The binder covers a mixed surface on a hydrogenase maturation protease from an unclassified Thermanaerothrix, where a hydrophobic patch of helix and loop residues adjoins an acidic helix.

Target sequence: MSESYACSDLPLPSPDTWGKEVFSSSPHLLILGIGNPDRQDDGLAWHLVNRLATDWGYSKGLNFGETLPVNERLTLRTELQLTPEMAEDLAAYTHVCFIDAHTGALPNEICWQTLQAGFQPSPLSHHLTPQSCLALAEALFGHAPSGILLSVRGYEFGFSRQLSPRTQALLDTAVHLLLQWLSPLTHHR

Starting minibinder: GEELEERLEELEEIAKKDGASFAFAFIEFVKEVIEEASDEEYEEFKEILRSVLRLYRKKRRRRR

In silico complex, binder last:
């Protein structure tokens, strides 16, 4: 669950404007999909990131923990869940877009949110929130990337690698939005 | 403080034996260090905590 209080169905500002802001280093965005592809709609982020990879000509699927540097400004990654040691990895990027499923706690089926680094109360599960991972990066490694969260509504969470029809339609929409949003990072060498 | 060092020892034992609970314990300890450590202690704990994370990552990679 994001720490942000509101979500937007409109994409956040385009990445192509990042080079015009005051930065200490060149922009480098990590797209990080989180979820379990063996649990139906909980796998939507895995499917989404791999759809991006396929559209950009990378036919081999990403293993968890592997990074796919699309270019010097854009890297793709999938994980089953966030873990505390990833804080060091995150500190190497200027921006991160986390992607996950939500179960209806958010007002929209596709939700874009800015994240603030901060420690949340720990859930009953061992899931680390994106905000907590950013807080670890800041506290331990001196830098947290600017974080956003793209959440897509999941409806069915059975033992299956096939998304429910409704979540599949949402995935297709999200891929389209992401490809448009990311186009400045993939068409500018 | 002495209490923080005792808690660090407990965290290291959790990291060695039970990876499933490590994330929760790690976060709670970092929150305690931020709240309780002096500036000098904080810098020392940061280096130790970085090392704990790297060790934990190495163990997870071997088990996968």
């Amino acid at each position: 669950m994001s720490e942000s209080y509101a979500c937007s169905d409109l994409p956040l500002p385009s990445p192509d404007t990042w080079g015009k802001e005051v930065f200490s280093s060149s922009p480098h965005l990590l797209i990080l999909g989180i979820g379990n592809p063996d649990r139906q709609d909980d796998g939507l982020a895995w499917h989404l990131v791999n759809r991006l990879a396929t559209d950009w000509g990378y036919s081999k699927g990403l293993n968890f923990g592997e990074t796919l540097p699309v270019n010097e400004r854009l890297t793709l990654r999938t994980e089953l869940q966030l873990t505390p040691e990833m804080a060091e990895d995150l500190a190497a990027y200027t921006h991160v877009c986390f992607i996950d499923a939500h179960t209806g706690a958010l007002p929209n089926e596709i939700c874009w949110q800015t994240l603030q680094a901060g420690f949340q109360p720990s859930p009953l599960s061992h899931h680390l929130t994106p905000q907590s991972c950013l807080a670890l990066a800041e506290a331990l490694f001196g830098h947290a990337p600017s974080g956003i969260l793209l959440s897509v509504r999941g409806y069915e969470f059975g033992f299956s690698r096939q998304l429910s029809p409704r979540t599949q339609a949402l995935l297709d929409t999200a891929v389209h939005l992401l490809l448009q949003w990311l186009s400045p990072l993939t068409h500018h060498r | 403080g002495e209490e923080l060092e005792e808690r660090l020892e407990e965290l290291e034992e959790i990291a060695k034996k039970d990876g499933a609970s490590f994330a929760f314990a790690f976060i709670e300890f970092v929150k305690e260090v931020i709240e309780e450590a002096s500036d000098e202690e904080y810098e020392e704990f940061k280096e130790i905590l970085r090392s704990v994370l790297r060790l934990y990552r190495k163990k997870r990679r071997r088990r996968r």

The binder has 64 residues, and every higher number below belongs to the target. From binder helix 2, F22, A23, F26, I27, V30 and I34 spread over target P84, F119, L128, L136 and L140. Helix 3 sets L49 against L140 and L53 against P84, E85 and F141, while R54, R57 and R60 pair with E88, D89 and E85, respectively. All structures and changes in binding described here come from computation, not measurement.

## Mutant 1

E28→V with L53→K is computed to be strongly unfavorable relative to the starting design. No reliable pose emerges, so the cause must be inferred: E28 only grazes target S122, whereas lysine at 53 would bring a charge against nonpolar P84 and F141.

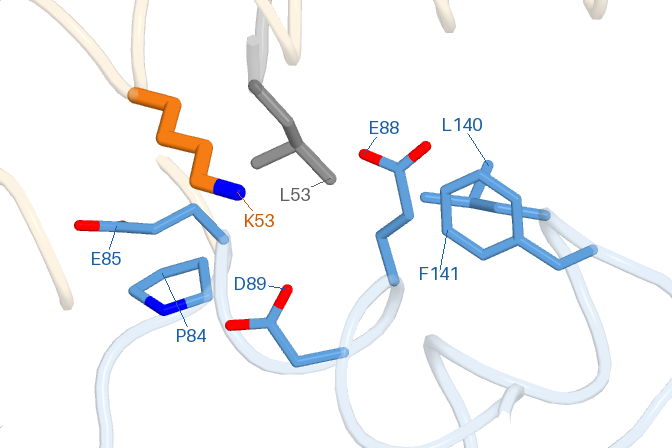
L53→K near P84, E85 and F141, with the old side chain gray, the new one orange and target residues blue. In every panel, a dashed line is a polar contact in that particular model; the discussion ignores those that don't recur across predictions.

## Mutant 2

With A23→L and L53→Y, the design is much less likely to bind, by the model. Both original residues touch target P84, and larger replacements may crowd it, though the mutant cannot be placed with confidence.

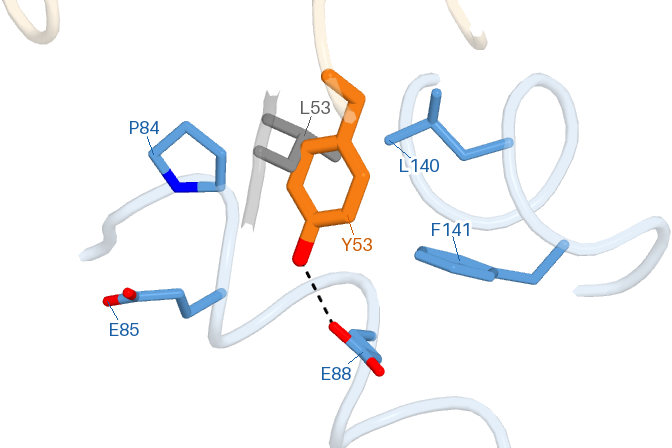
L53→Y beside target P84, E85 and F141.

## Mutant 3

The modelled interface improves with A23→P and I27→L. Proline keeps the contact with target P84 and may stiffen this part of helix 2. Leucine retains F119 and L136 while exchanging L128 for Q120 and S132. Either edit could be responsible, and both enter the running best.

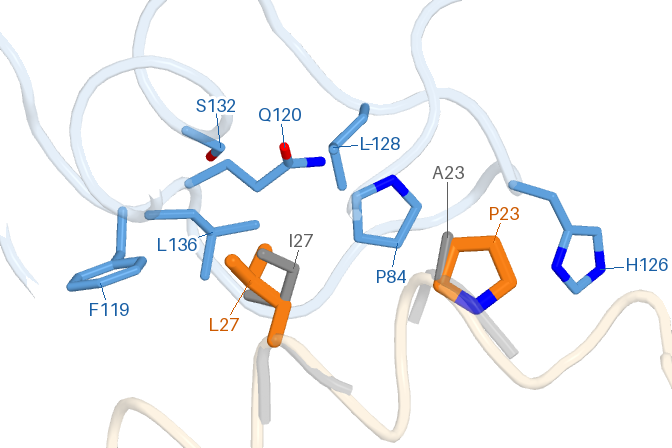
I27→L and A23→P with target P84, F119, Q120, S132 and L136.

## Mutant 4

Together, S21→Y, E28→H, R50→E and L53→M are predicted to destabilize the complex greatly. The pose is uncertain. Positions 21 and 28 have little prior contact, so suspicion falls on losing L53 or R50, which hydrogen-bonds to the backbone of target L140 and rests on F141.

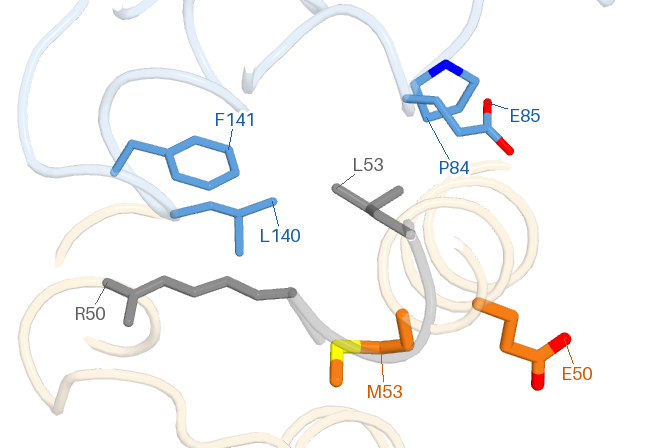
L53→M and R50→E near target P84, E85, L140 and F141.

## Mutant 5

L53→Q and R64→K make binding far less likely, by the model, and leave no dependable pose. The terminal arginine hardly meets the target, so the likelier cause is a polar amide replacing leucine against P84 and F141.

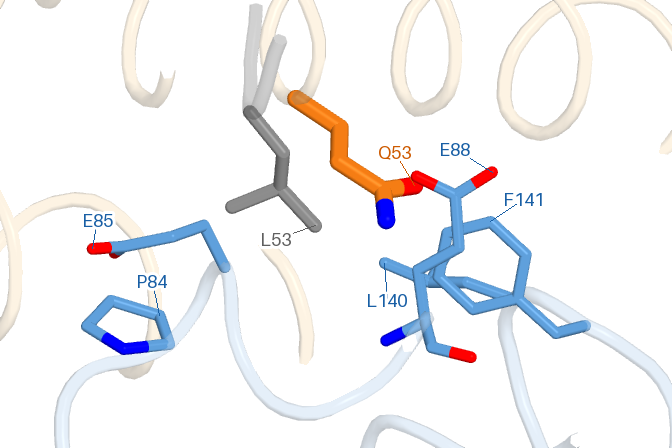
L53→Q, overlaid on the earlier pose, near target P84, E85 and F141.

## Mutant 6

F24→L, R50→Q, R54→K and K59→M leave predicted binding essentially unchanged. Of the target loop residues P123, S125, H126 and H127, position 24 keeps only H126. Glutamine preserves both contacts of R50, suggesting that charge is dispensable there. K54 loses the salt bridge to E88, and position 59 stays off the interface. These edits are not carried forward.

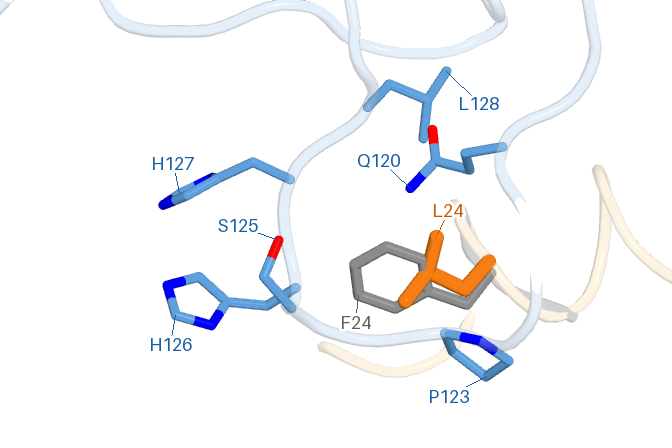
F24→L beside target P123, S125, H126 and H127.

## Mutant 7

The combination of F24→L, K31→E, V52→L and R61→K is computed to be favorable and becomes the running best. L24 again touches only H126, while E31 stays against F119 but lacks lysine's hydrogen bond to the Q120 backbone. Positions 52 and 61 make no lasting contact. Elsewhere, binder V30 gains L140 and Y56 gains P84, so the benefit may be indirect, with no single edit to credit.

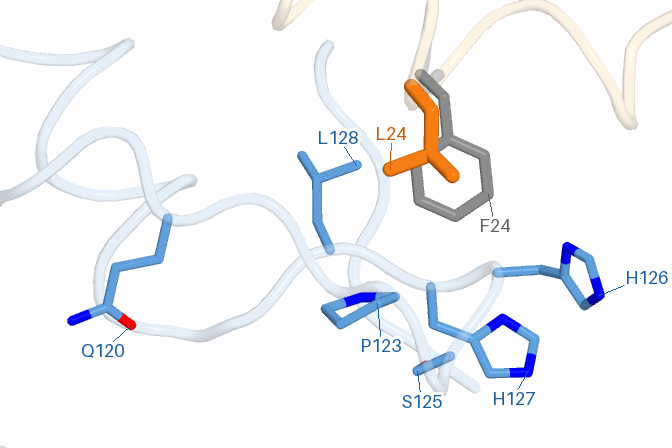
F24→L with target H126 and its neighbors.

## Mutant 8

Under L27→K, Y42→H, K46→V and R60→M, the modelled interface deteriorates sharply. K27 loses L136 and carries a charge toward hydrophobic F119 and L128. H42 drops the hydrogen bond to the A139 backbone, and M60 gives up both T83 and the E85 salt bridge. V46 still touches L140. Several losses probably add up.

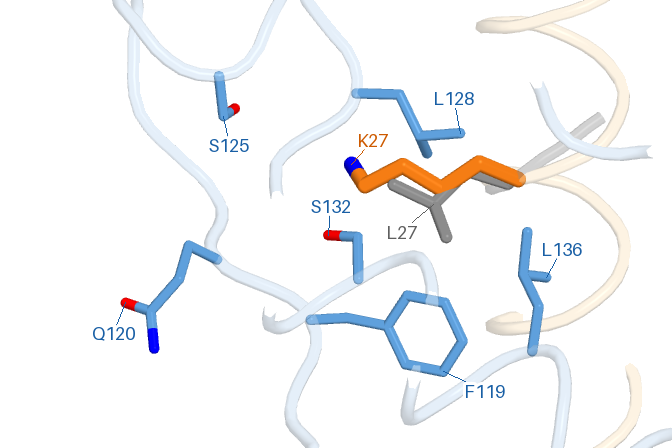
L27→K among target F119, L128, S132 and L136.

## Mutant 9

A15→L, R54→K, L55→V and R62→A are predicted to stabilize the complex, and all join the running best. None of the new side chains touches the target consistently. Position 54 releases E88, but binder R57 takes up that salt bridge and Y56 gains T83. This rearrangement may help, although the contacts do not reveal which edit matters.

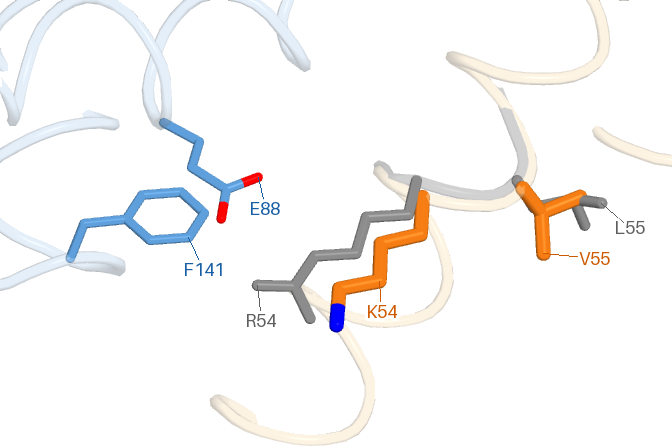
R54→K and L55→V with target E88 and F141.

## Mutant 10

A design carrying L24→F, F26→Y, V30→N and R60→K is far less likely to bind, by the model. Its placement is unresolved. Phenylalanine at 24 is tolerated in earlier designs, so more plausible causes are the polar groups added at 26 and 30, both facing L136 and L140, or disturbance of R60's bonds to T83 and E85.

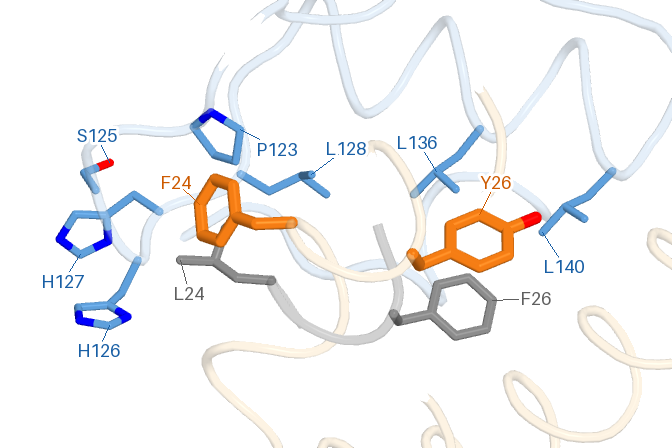
L24→F and F26→Y near target H126, L136 and L140.

## Mutant 11

L24→I, K46→M, R50→S and R60→T are computed to be highly unfavorable. The binder shifts, all four positions lose their steady contacts, and binder F22, F26 and L27 separate from P84, L136 and F119, respectively. Serine and threonine may be too short to maintain the polar bonds holding helix 3.

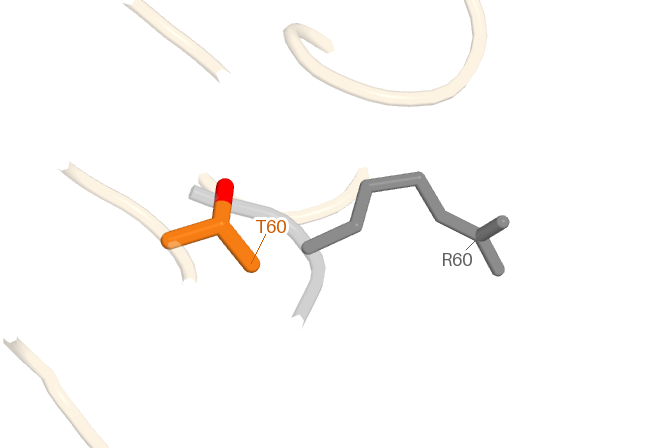
R60→T, with the old binder overlaid on the new pose and no target residue near enough to draw.

## Mutant 12

L27→F, K46→I, R50→F and L53→E are predicted to destabilize the complex severely, and no trustworthy pose results. Glutamate at 53 would face target E85, inviting repulsion, and the F50 side chain cannot hydrogen-bond to L140. The other edits may also contribute.

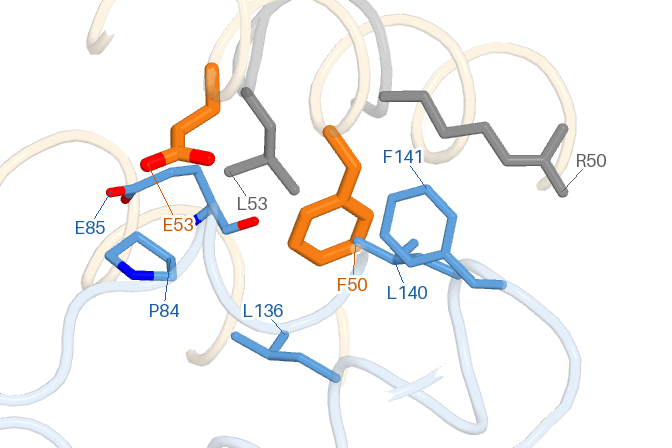
L53→E and R50→F, overlaid on the earlier pose, near target E85, L140 and F141.

## Mutant 13

The modelled interface deteriorates greatly with F26→Y, L49→R, L53→I and Y56→V. The original residues together cover P84, L140 and their neighbors. Without a credible new pose, one can only infer that added polarity at 26 and 49, or altered shape at 53 and 56, spoils that packing.

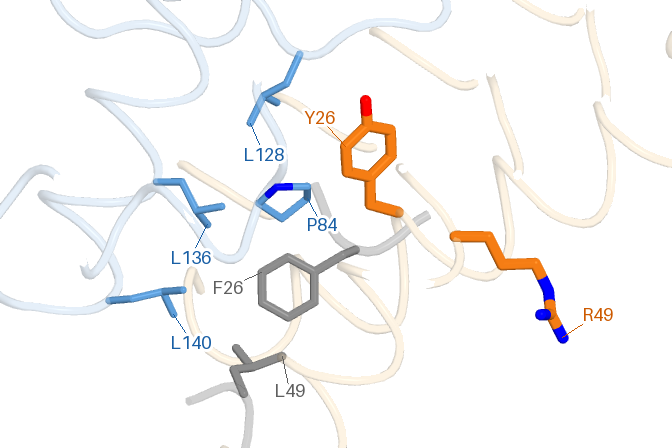
F26→Y and L49→R near target P84, L136 and L140.

## Mutant 14

Pairing L27→F with R50→A is computed to be very unfavorable. F27 keeps the same partners, F119, S132 and L136, though its bulk may fit them less well. A50 still touches F141 but loses the backbone hydrogen bond to L140, and binder R57 lets go of E88. These polar losses offer a plausible explanation.

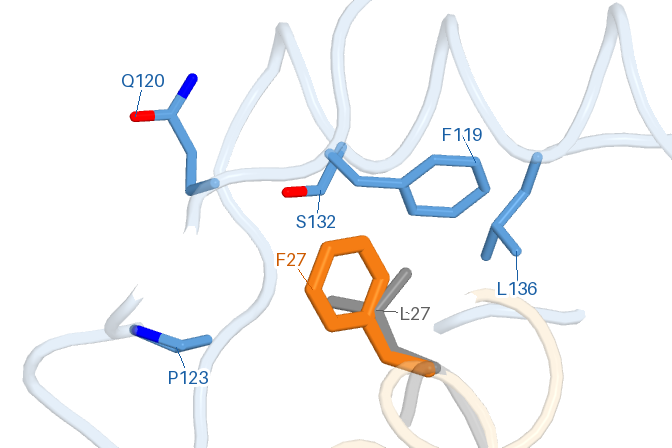
L27→F against target F119, S132 and L136.

## Mutant 15

After V30→K and L53→V, binding is much less likely, by the model, and the binder's position is unclear. Lysine would put a charge among F119, L136 and L140, while valine may fall short of spanning P84 and F141.

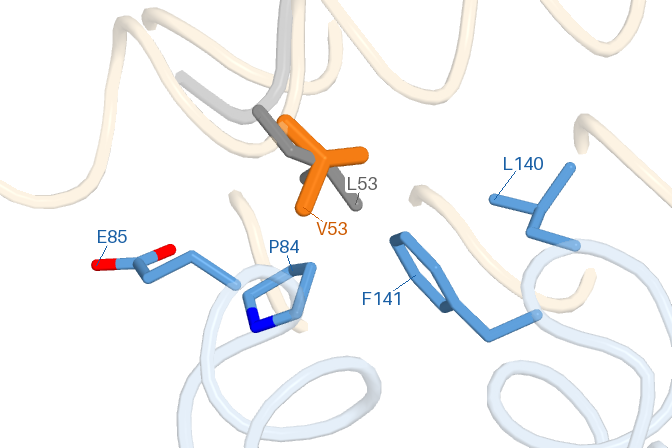
L53→V near target P84, E85 and F141.

## Mutant 16

L24→E and K46→E are predicted to destabilize the complex markedly. No firm pose is available, but the carboxylates replace side chains lying against H126 and L140. They may pack poorly and make the binder less complementary to the site's acidic residues.

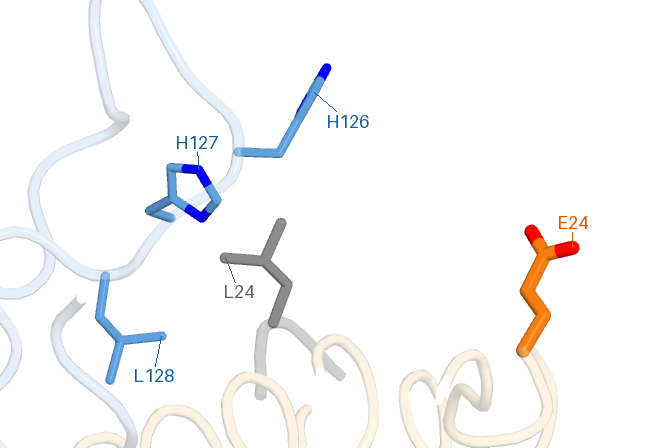
L24→E, overlaid on the earlier pose, beside target H126, H127 and L128.

## Mutant 17

K16→R, L27→S, R50→Q and R64→Q are computed to be roughly neutral, so the running best stands. Q50 again preserves the contacts with L140 and F141, and positions 16 and 64 remain off the interface. S27 only brushes the patch that leucine covers, and the contacts do not explain why this costs so little.

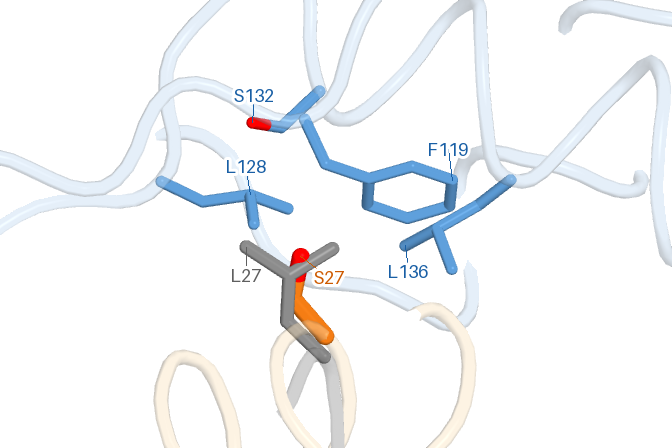
L27→S near target F119, L128, S132 and L136.

## What the predictions favor

The overall best is mutant 9, which has a confidently modelled interface and is predicted to bind far better than the start. It accumulates A15→L, A23→P, F24→L, I27→L, K31→E, V52→L, R54→K, L55→V, R61→K and R62→A.

Final sequence: GEELEERLEELEEILKKDGASFPLAFLEFVEEVIEEASDEEYEEFKEILRSLLKVYRKKRKARR

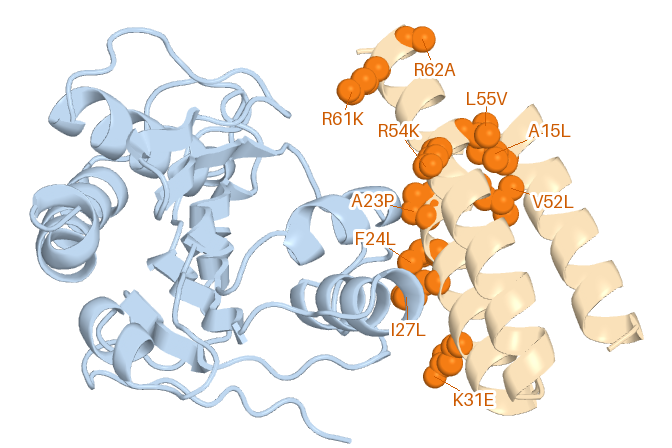
The final complex, with the target pale blue, the binder pale orange and side chains that differ from the start as orange spheres.

The predictions favor a hydrophobic center, with binder F26, V30, L49 and L53 covering target P84, F119, L136, L140 and F141, flanked by F22, P23, I34 and Y56. Leucine appears especially suited to position 53: every mutant replacing it loses a reliable pose, although each also carries other edits. Position 24 accepts leucine or phenylalanine. Position 27 accommodates isoleucine, leucine or serine, whereas lysine and phenylalanine appear only in much poorer mutants.

Around this center, the predictions favor long hydrogen-bond donors. Tyrosine at 42 reaches the A139 backbone, arginine or glutamine at 50 reaches the L140 backbone, and arginines at 57 and 60 engage E85, E88 and D89. The same predictions argue against charged or polar groups in the hydrophobic center, short side chains at 50 and 60, and the combination of glutamates at 24 and 46.